# A minibinder interface with a YdaS family protein

The target was a YdaS family helix-turn-helix protein from Dyella.

Target sequence: MSAHTAEQDFPERIQLLIERAGGVGALARCCGVTARTVNNWSRGRGDISRHRCVVLARAMGISALWLVSGEGGMTDDDVPAPDAPAHKTGVDSERLAAALQMLQSYIVLAGGALSVAQRAEAIVELYTMLAEPPDATRVIAFHKKLAGCLRGNGQAPPA

Starting binder sequence: MSKKEKEYLKANDEKQDAFSDLSKKVKKNGEGEISDEELEKEYERYFNALKAYMKAKKELEEEQ

A model of the two together, with the target as the first chain:
């Protein structure tokens, strides 16, 4: 599958963020990556992960949607309110709501906290599991993996 | 109230009830009080309720 026009514009959006941050080094420190990584993004080289997109968007106070796709405004204030049913090419809001509800329930039950990175990974995994025919065994395995992370006793779980 | 609206409200109530029961069973399973097999039943109940809710919502939207 070929990249869309929005992906061709991604390096330009990174260049804009470099300017706003005050340089490649400043953006890199803001996002927790190396200056080489930021330069690669700005030149259209290397892939940015979904996790890193979220980190960057939060660090810069910008819309993750704008960063990834160029759609909407750079900040949430620039995004027009939707007034029609969403088409199904993006995020399924009901499935996302279910993933968030499940994650919050697990955190409350475990009595602990997840880092921002851990929460982002958990949401992605739960959202993905709910998109496919769900398998209770998979979700229970995920729950037990998450409980191990919250206790700090578990090893890094297998992928 | 239309038939589709009644079905939507019922499906939503059942989804919420199933999630509440699931949350309680997840806690009990983590404490060793119930088996993984019993927890699987609660997950399956929740997944079926969620699917029914999404179907009822889609059918209600088609009436609009």
């Amino acid at each position: 599958m070929s990249a869309h026009t929005a992906e061709q514009d991604f390096p330009e959006r990174i260049q804009l963020l470099i300017e706003r941050a005050g340089g490649v080094g400043a953006l890199a420190r803001c996002c927790g990556v190396t200056a080489r990584t930021v330069n690669n993004w700005s030149r259209g080289r290397g892939d940015i992960s979904r996790h890193r997109c979220v980190v960057l968007a939060r660090a810069m106070g910008i819309s993750a949607l704008w960063l990834v796709s160029g759609e909407g405004g750079m900040t949430d204030d620039d995004v027009p309110a939707p007034d029609a049913p969403a088409h199904k090419t993006g995020v399924d809001s009901e499935r996302l709501a279910a993933a968030l509800q499940m994650l919050q329930s697990y955190i409350v039950l475990a009595g602990g906290a997840l880092s921002v990175a851990q929460r982002a990974e958990a949401i992605v995994e739960l959202y993905t599991m709910l998109a496919e025919p769900p398998d209770a065994t998979r979700v229970i395995a995920f729950h037990k993996k998450l409980a191990g992370c919250l206790r700090g006793n578990g090893q890094a779980p297998p992928a | 109230m239309s038939k589709k609206e009644k079905e939507y409200l019922k499906a939503n109530d059942e989804k919420q009830d199933a999630f509440s029961d699931l949350s309680k069973k997840v806690k009990k399973n983590g404490e060793g009080e119930i088996s993984d097999e019993e927890l699987e039943k609660e997950y399956e109940r929740y997944f079926n309720a969620l699917k029914a809710y999404m179907k009822a919502k889609k059918e209600l939207e088609e009436e609009q």

All structures and binding effects described here, however plausible, were computed rather than measured.

## The binder's two helices

The Tyr46→Met change, in the binder's second helix, was predicted to hurt binding. Neither the starting design nor this variant settled into a reliable pose, so contacts could not explain the difference. The starting design remained the incumbent, the best design so far.

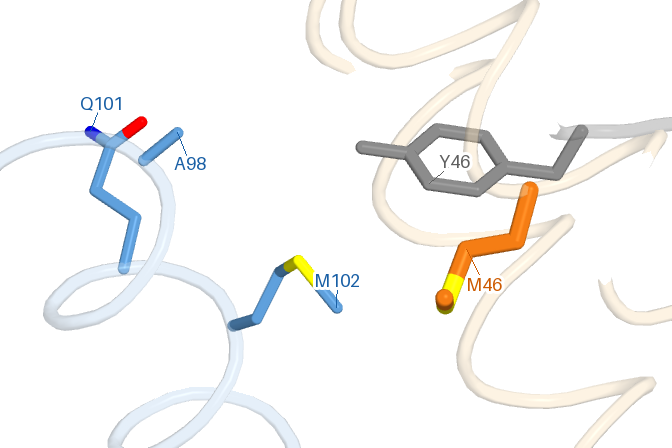
Tyr46→Met near target Ala98, Gln101 and Met102, with the old side chain in gray, the new one in orange and target residues in blue. Each close-up shows one of several predicted models, with close polar atoms joined by dashes; a bond that most other predictions lack is treated as absent in the text.

Grafting Ser23→Leu onto the incumbent greatly improved its predicted grip on the target. A well-defined pose emerged, with the new leucine in helix 1 resting against target Ser105. Leucine offers more nonpolar surface than serine and favors a helix, and either property may have helped. This variant became the incumbent.

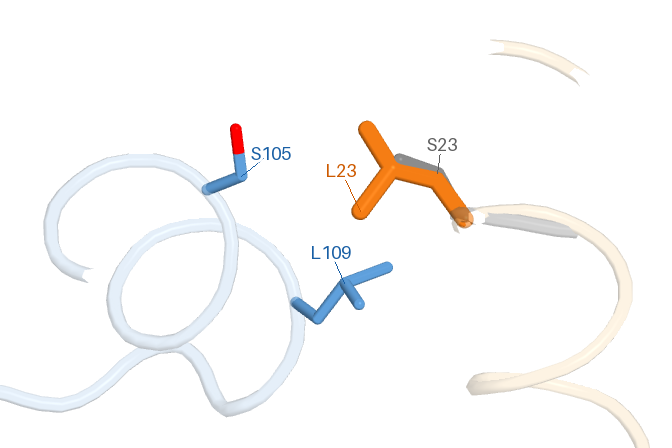
Ser23→Leu beside target Ser105 and Leu109, with the old binder laid onto the new pose.

## Around target Ala136 and His143

For this binder, Asn29→Glu/Glu40→Leu was expected to hinder binding severely. In helix 1, Asn29 had grazed target Lys144, whereas glutamate lay against target His143 and hydrogen-bonded to it. In helix 2, Glu40 had contacted target Ala136 and Ile140 and hydrogen-bonded to Thr137; leucine met only Ala136 and Val139. Binder Tyr43 and Phe47 also lost contact with target Ala136. These losses may have outweighed the gains, but neither mutation could be blamed individually, and both were dropped.

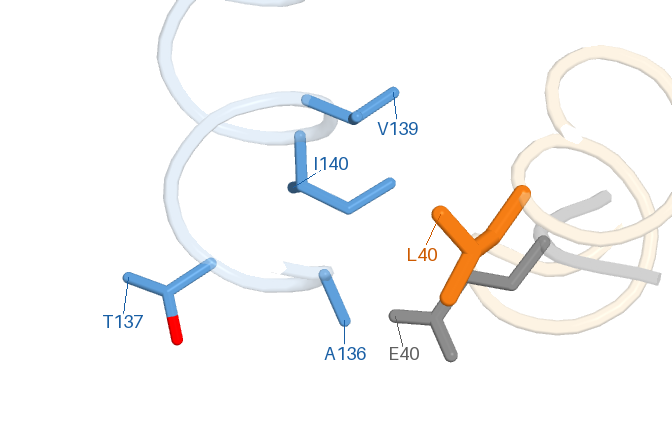
Glu40→Leu with target Ala136, Thr137, Val139 and Ile140.

The computed effect of Val26→Leu on affinity was strongly detrimental. In helix 1, valine had touched target Leu109, and leucine reached Tyr106 and His143 as well. The added contacts did not explain the loss, although the longer side chain may have fitted awkwardly between the helices. Valine was kept.

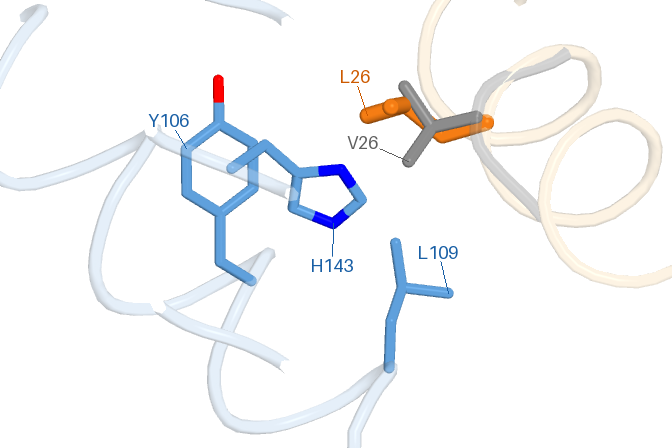
Val26→Leu among target Tyr106, Leu109 and His143.

The Glu40→Tyr change was predicted to help binding. Tyrosine gave up the glutamate's contacts with target Thr137 and Ile140, but lay along Pro134, Asp135, Ala136 and Val139 and hydrogen-bonded to the Pro134 backbone. A broad ring with a polar tip probably suited this junction of loop and helix. The pose also shifted, bringing binder Leu23 and Val26 against target Tyr106, while binder Tyr43 lost its hydrogen bond to that residue. The variant became the incumbent.

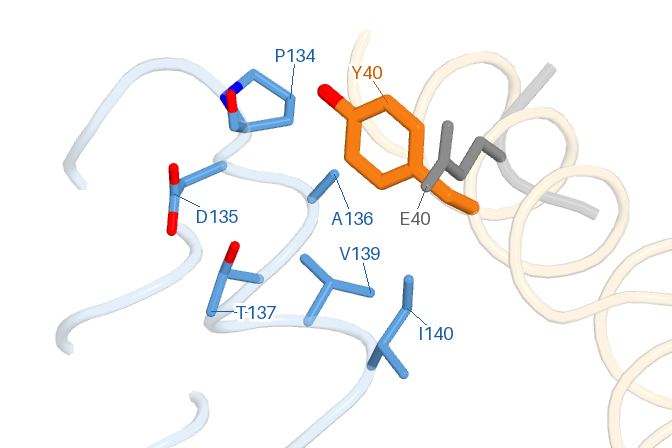
Glu40→Tyr with target Pro134, Asp135, Ala136, Thr137, Val139 and Ile140.

## Helix 2 opposite target Leu130

Introducing Lys51→Ile sharply loosened the incumbent's modelled grip. Lysine had hydrogen-bonded to the backbone of target Leu130, despite lying near the like charge of target Arg95. Isoleucine removed that repulsion, yet the variant had no dependable pose. Its side chain cannot donate a hydrogen bond, which suggested that the backbone link mattered here. Lysine stayed.

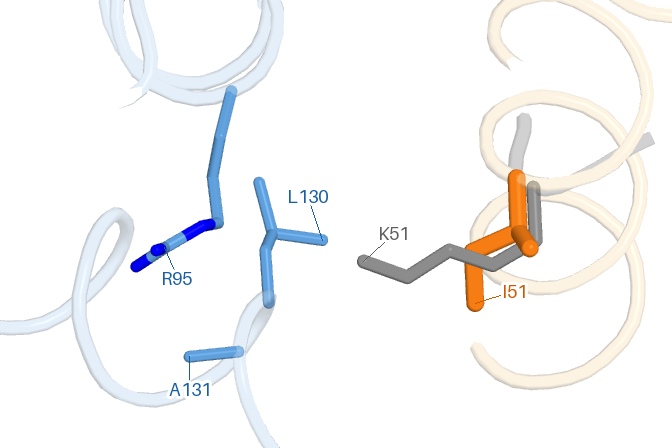
Lys51→Ile near target Arg95, Leu130 and Ala131, with the variant laid onto the earlier design's pose.

Leu39→Ala/Phe47→Arg was predicted to hinder binding greatly. Leu39 had leaned on target His143, whereas alanine touched Ile140. Phe47 had covered target Leu130, Glu132 and Pro134, whereas arginine met Met102 and Leu130. The binder shifted, and its Phe19 left target Gln101 and Met102. Shrinking one nonpolar side chain while placing a charge against nonpolar surface could have caused this, but the two effects were not separated. Neither mutation was retained.

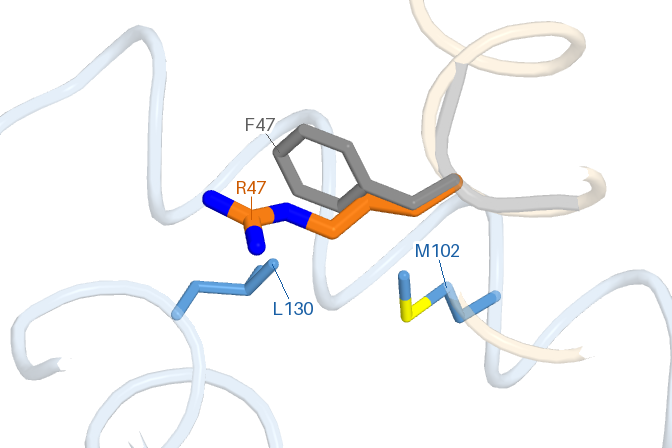
Phe47→Arg beside target Met102 and Leu130, with the old binder laid onto the new pose.

Essentially no effect on affinity was expected from Leu50→Phe. The ring preserved leucine's contacts with target Ala98 and Leu130 and added Arg95. The site apparently accepted a larger hydrophobic group without rewarding it, and the incumbent stood.

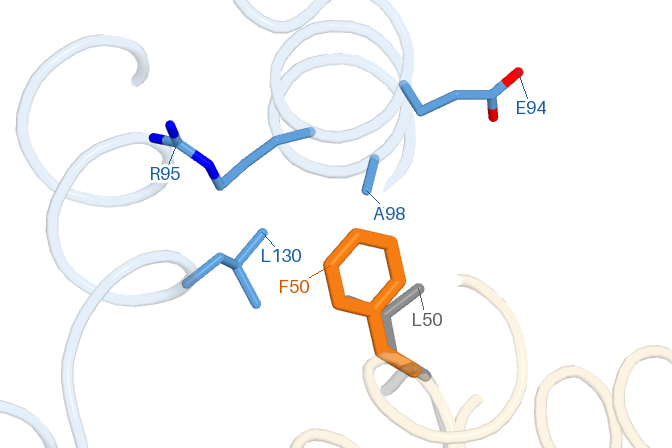
Leu50→Phe with target Glu94, Arg95, Ala98 and Leu130.

## Around target Met102 and the neighboring loop

The Leu22→Ala change, in helix 1, hurt predicted binding badly. Leucine had only brushed target Met102 and Tyr106, yet with alanine no reliable pose was found. Such light contact hardly accounted for the loss; leucine may instead have braced the binder's helices against each other. It was retained.

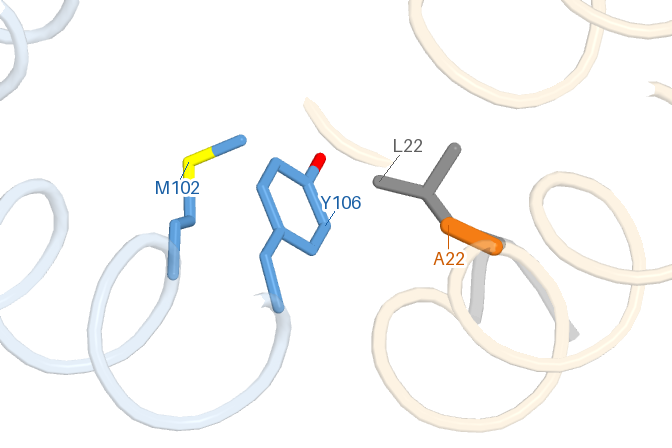
Leu22→Ala near target Met102 and Tyr106, with the variant laid onto the earlier design's pose.

Grafting Phe47→Gln onto the incumbent left its computed grip about the same. Like phenylalanine, glutamine lay against target Leu130 and Pro134, and it also hydrogen-bonded to the backbone of Met129 and Glu132. Binder Lys51, meanwhile, lost its bond to target Leu130. The new polar links may have offset that loss and the missing ring. The mutation was not carried forward.

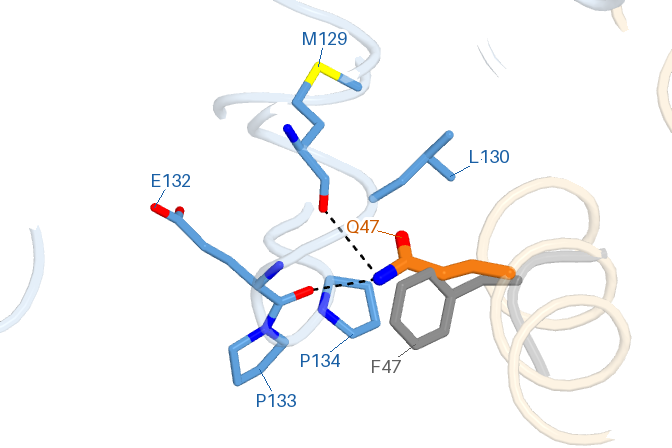
Phe47→Gln with target Met129, Leu130, Glu132, Pro133 and Pro134.

For this binder, Phe19→Trp was expected to be a major hindrance. In helix 1, phenylalanine had rested on target Gln101, Met102 and Ser105, and tryptophan kept only the latter two. Binder Leu23 also lost target Ser105 and Tyr106, although helix 2 gained contacts with target Ile140 and His143. The larger ring probably pried part of helix 1 away, and phenylalanine was kept.

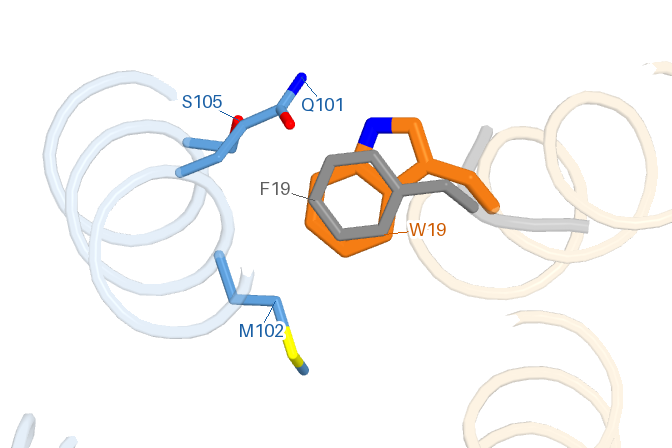
Phe19→Trp against target Gln101, Met102 and Ser105.

The predicted effect of Tyr46→Lys on affinity was highly detrimental. Tyrosine had lain against target Met102, while the lysine variant had no convincing pose. Since uncharged methionine had also fared worse in the starting design, the aromatic ring itself may have mattered, beyond any cost of burying a charge. Tyrosine stayed.

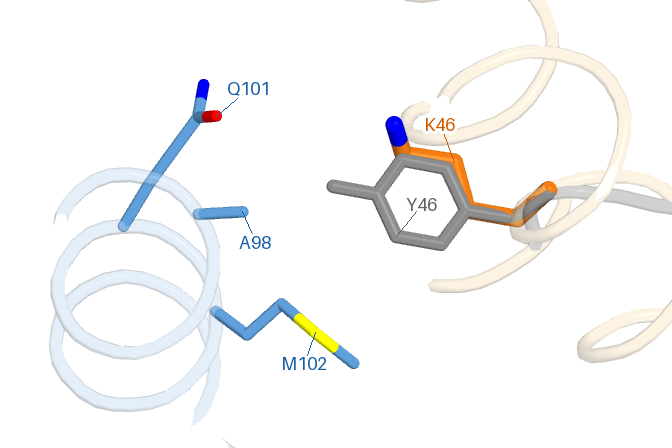
Tyr46→Lys near target Ala98, Gln101 and Met102, with the variant laid onto the earlier design's pose.

## The flanks and center of the interface

The Gly30→Glu change was roughly neutral for predicted binding. Glycine, in helix 1, had made no steady contact. Glutamate reached target Ala147, and binder Leu39 gained target Ile140. A charged side chain against a small nonpolar one presumably offered little, and the incumbent was unchanged.

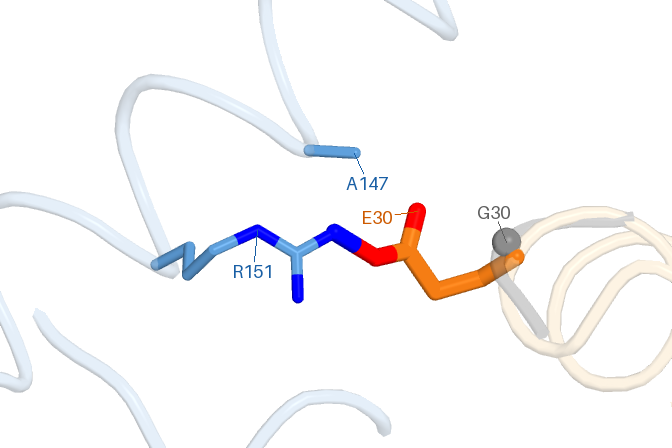
Gly30→Glu near target Ala147 and Arg151.

Introducing Leu50→Gln loosened the incumbent's modelled grip. Leucine had packed against target Ala98 and Leu130, whereas glutamine only skimmed Glu94 and Ala98. Together with the tolerance for phenylalanine, this suggested that the position needed hydrophobic bulk. Leucine was kept.

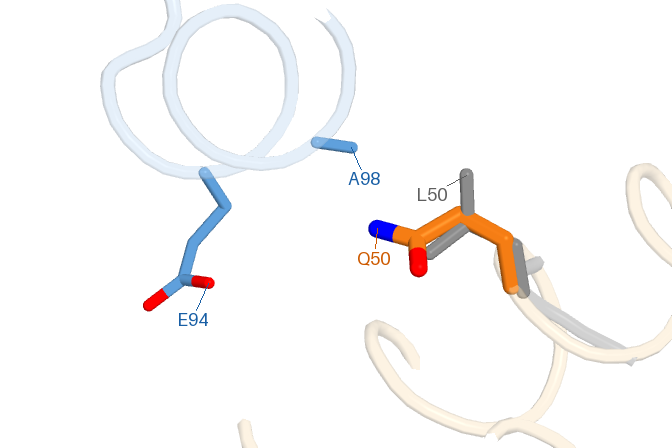
Leu50→Gln beside target Glu94 and Ala98, with the old binder laid onto the new pose.

Leu22→Val was predicted to hinder binding severely. As with alanine, leucine's faint contacts with target Met102 and Tyr106 gave way to an uncertain pose. Both replacements were nonpolar but shorter, which pointed to a need for leucine's reach, perhaps within the binder's own core. The variant was set aside.

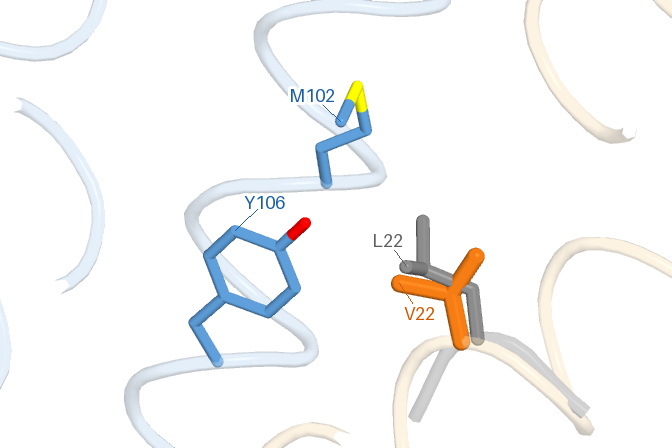
Leu22→Val near target Met102 and Tyr106, with the variant laid onto the earlier design's pose.

The expected effect of Gly30→Trp/Lys51→His on affinity was beneficial. Where glycine had offered no lasting contact, tryptophan nestled among target Tyr106, Ala110, Leu146, Ala147 and Leu150 and hydrogen-bonded to the His143 backbone. Histidine preserved lysine's bond to the target Leu130 backbone without the like-charge encounter with Arg95. Filling a hydrophobic pocket and easing repulsion were both plausible contributions, but neither mutation was tested alone. Both passed into the new incumbent.

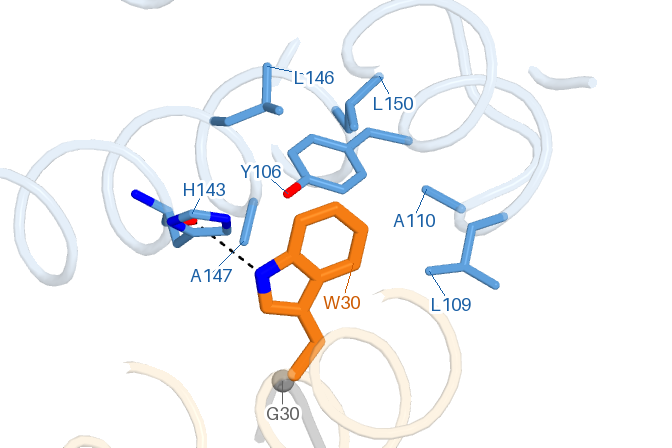
Gly30→Trp among target Tyr106, Leu109, Ala110, His143, Leu146, Ala147 and Leu150.

The Tyr43→Ile change was predicted to hurt binding greatly. From helix 2, tyrosine had spanned target Met102, Met129, Leu130, Pro134 and Val139, while isoleucine reached only Val139 and His143. Neighboring contacts rearranged, with binder Trp30 losing target Leu146. The short, branched side chain probably left this central hydrophobic patch underfilled, and tyrosine was retained.

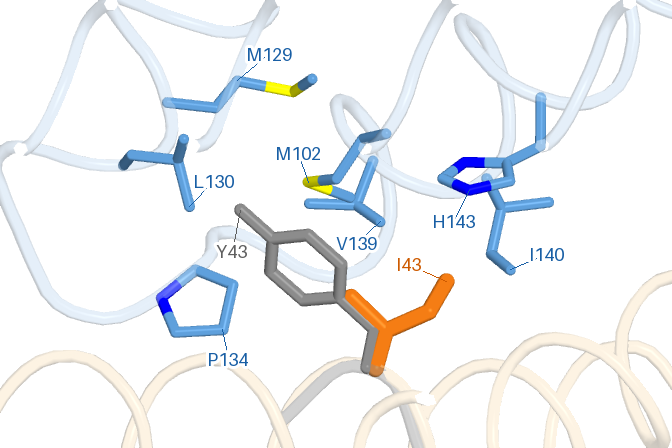
Tyr43→Ile with target Met102, Met129, Leu130, Pro134, Val139, Ile140 and His143.

## The complex and the target's preferences

The best design carried Ser23→Leu/Gly30→Trp/Glu40→Tyr/Lys51→His. It had a well-defined modelled interface and was predicted to bind far better than the starting design.

Final binder sequence: MSKKEKEYLKANDEKQDAFSDLLKKVKKNWEGEISDEELYKEYERYFNALHAYMKAKKELEEEQ

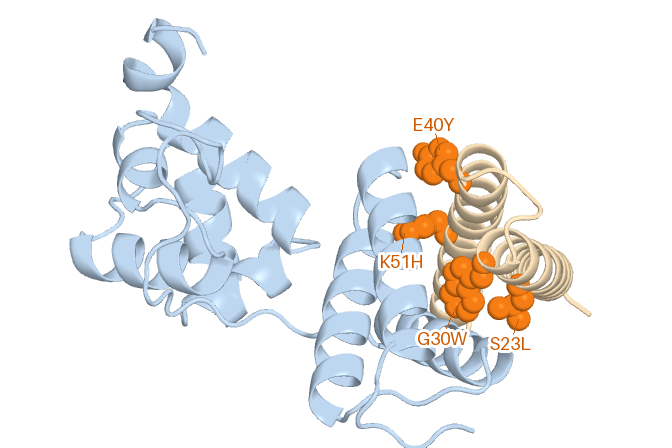
The whole final complex, with the target in pale blue, the binder in pale orange and the side chains that differ from the start as orange spheres.

On binder helix 1, the predictions favored closely fitted nonpolar side chains along the target helix from Gln101 to Leu109: phenylalanine at 19, leucine at 23 and valine at 26. Leu22 appeared essential despite its light contact. Tryptophan at 30 filled the pocket by target Leu146 and Leu150, though its benefit was seen only together with His51.

On helix 2, they favored tyrosines at 40, 43 and 46, covering the target's Pro134 loop and the patch around Met102. Position 47 accepted phenylalanine or a backbone-bonding glutamine, position 50 preferred leucine or phenylalanine, and position 51 suited a hydrogen-bond donor facing the target Leu130 backbone. Two untested salt bridges flanked the modelled interface, from binder Asp36 to target Lys144 and from binder Lys57 to target Glu94.

The predictions argued against enlarging binder residues 19 or 26, shortening 22, removing the rings at 43 or 46, making 50 polar, or placing isoleucine at 51. Extra contacts alone did not reliably improve a design; shape and chemistry apparently had to suit the site as well.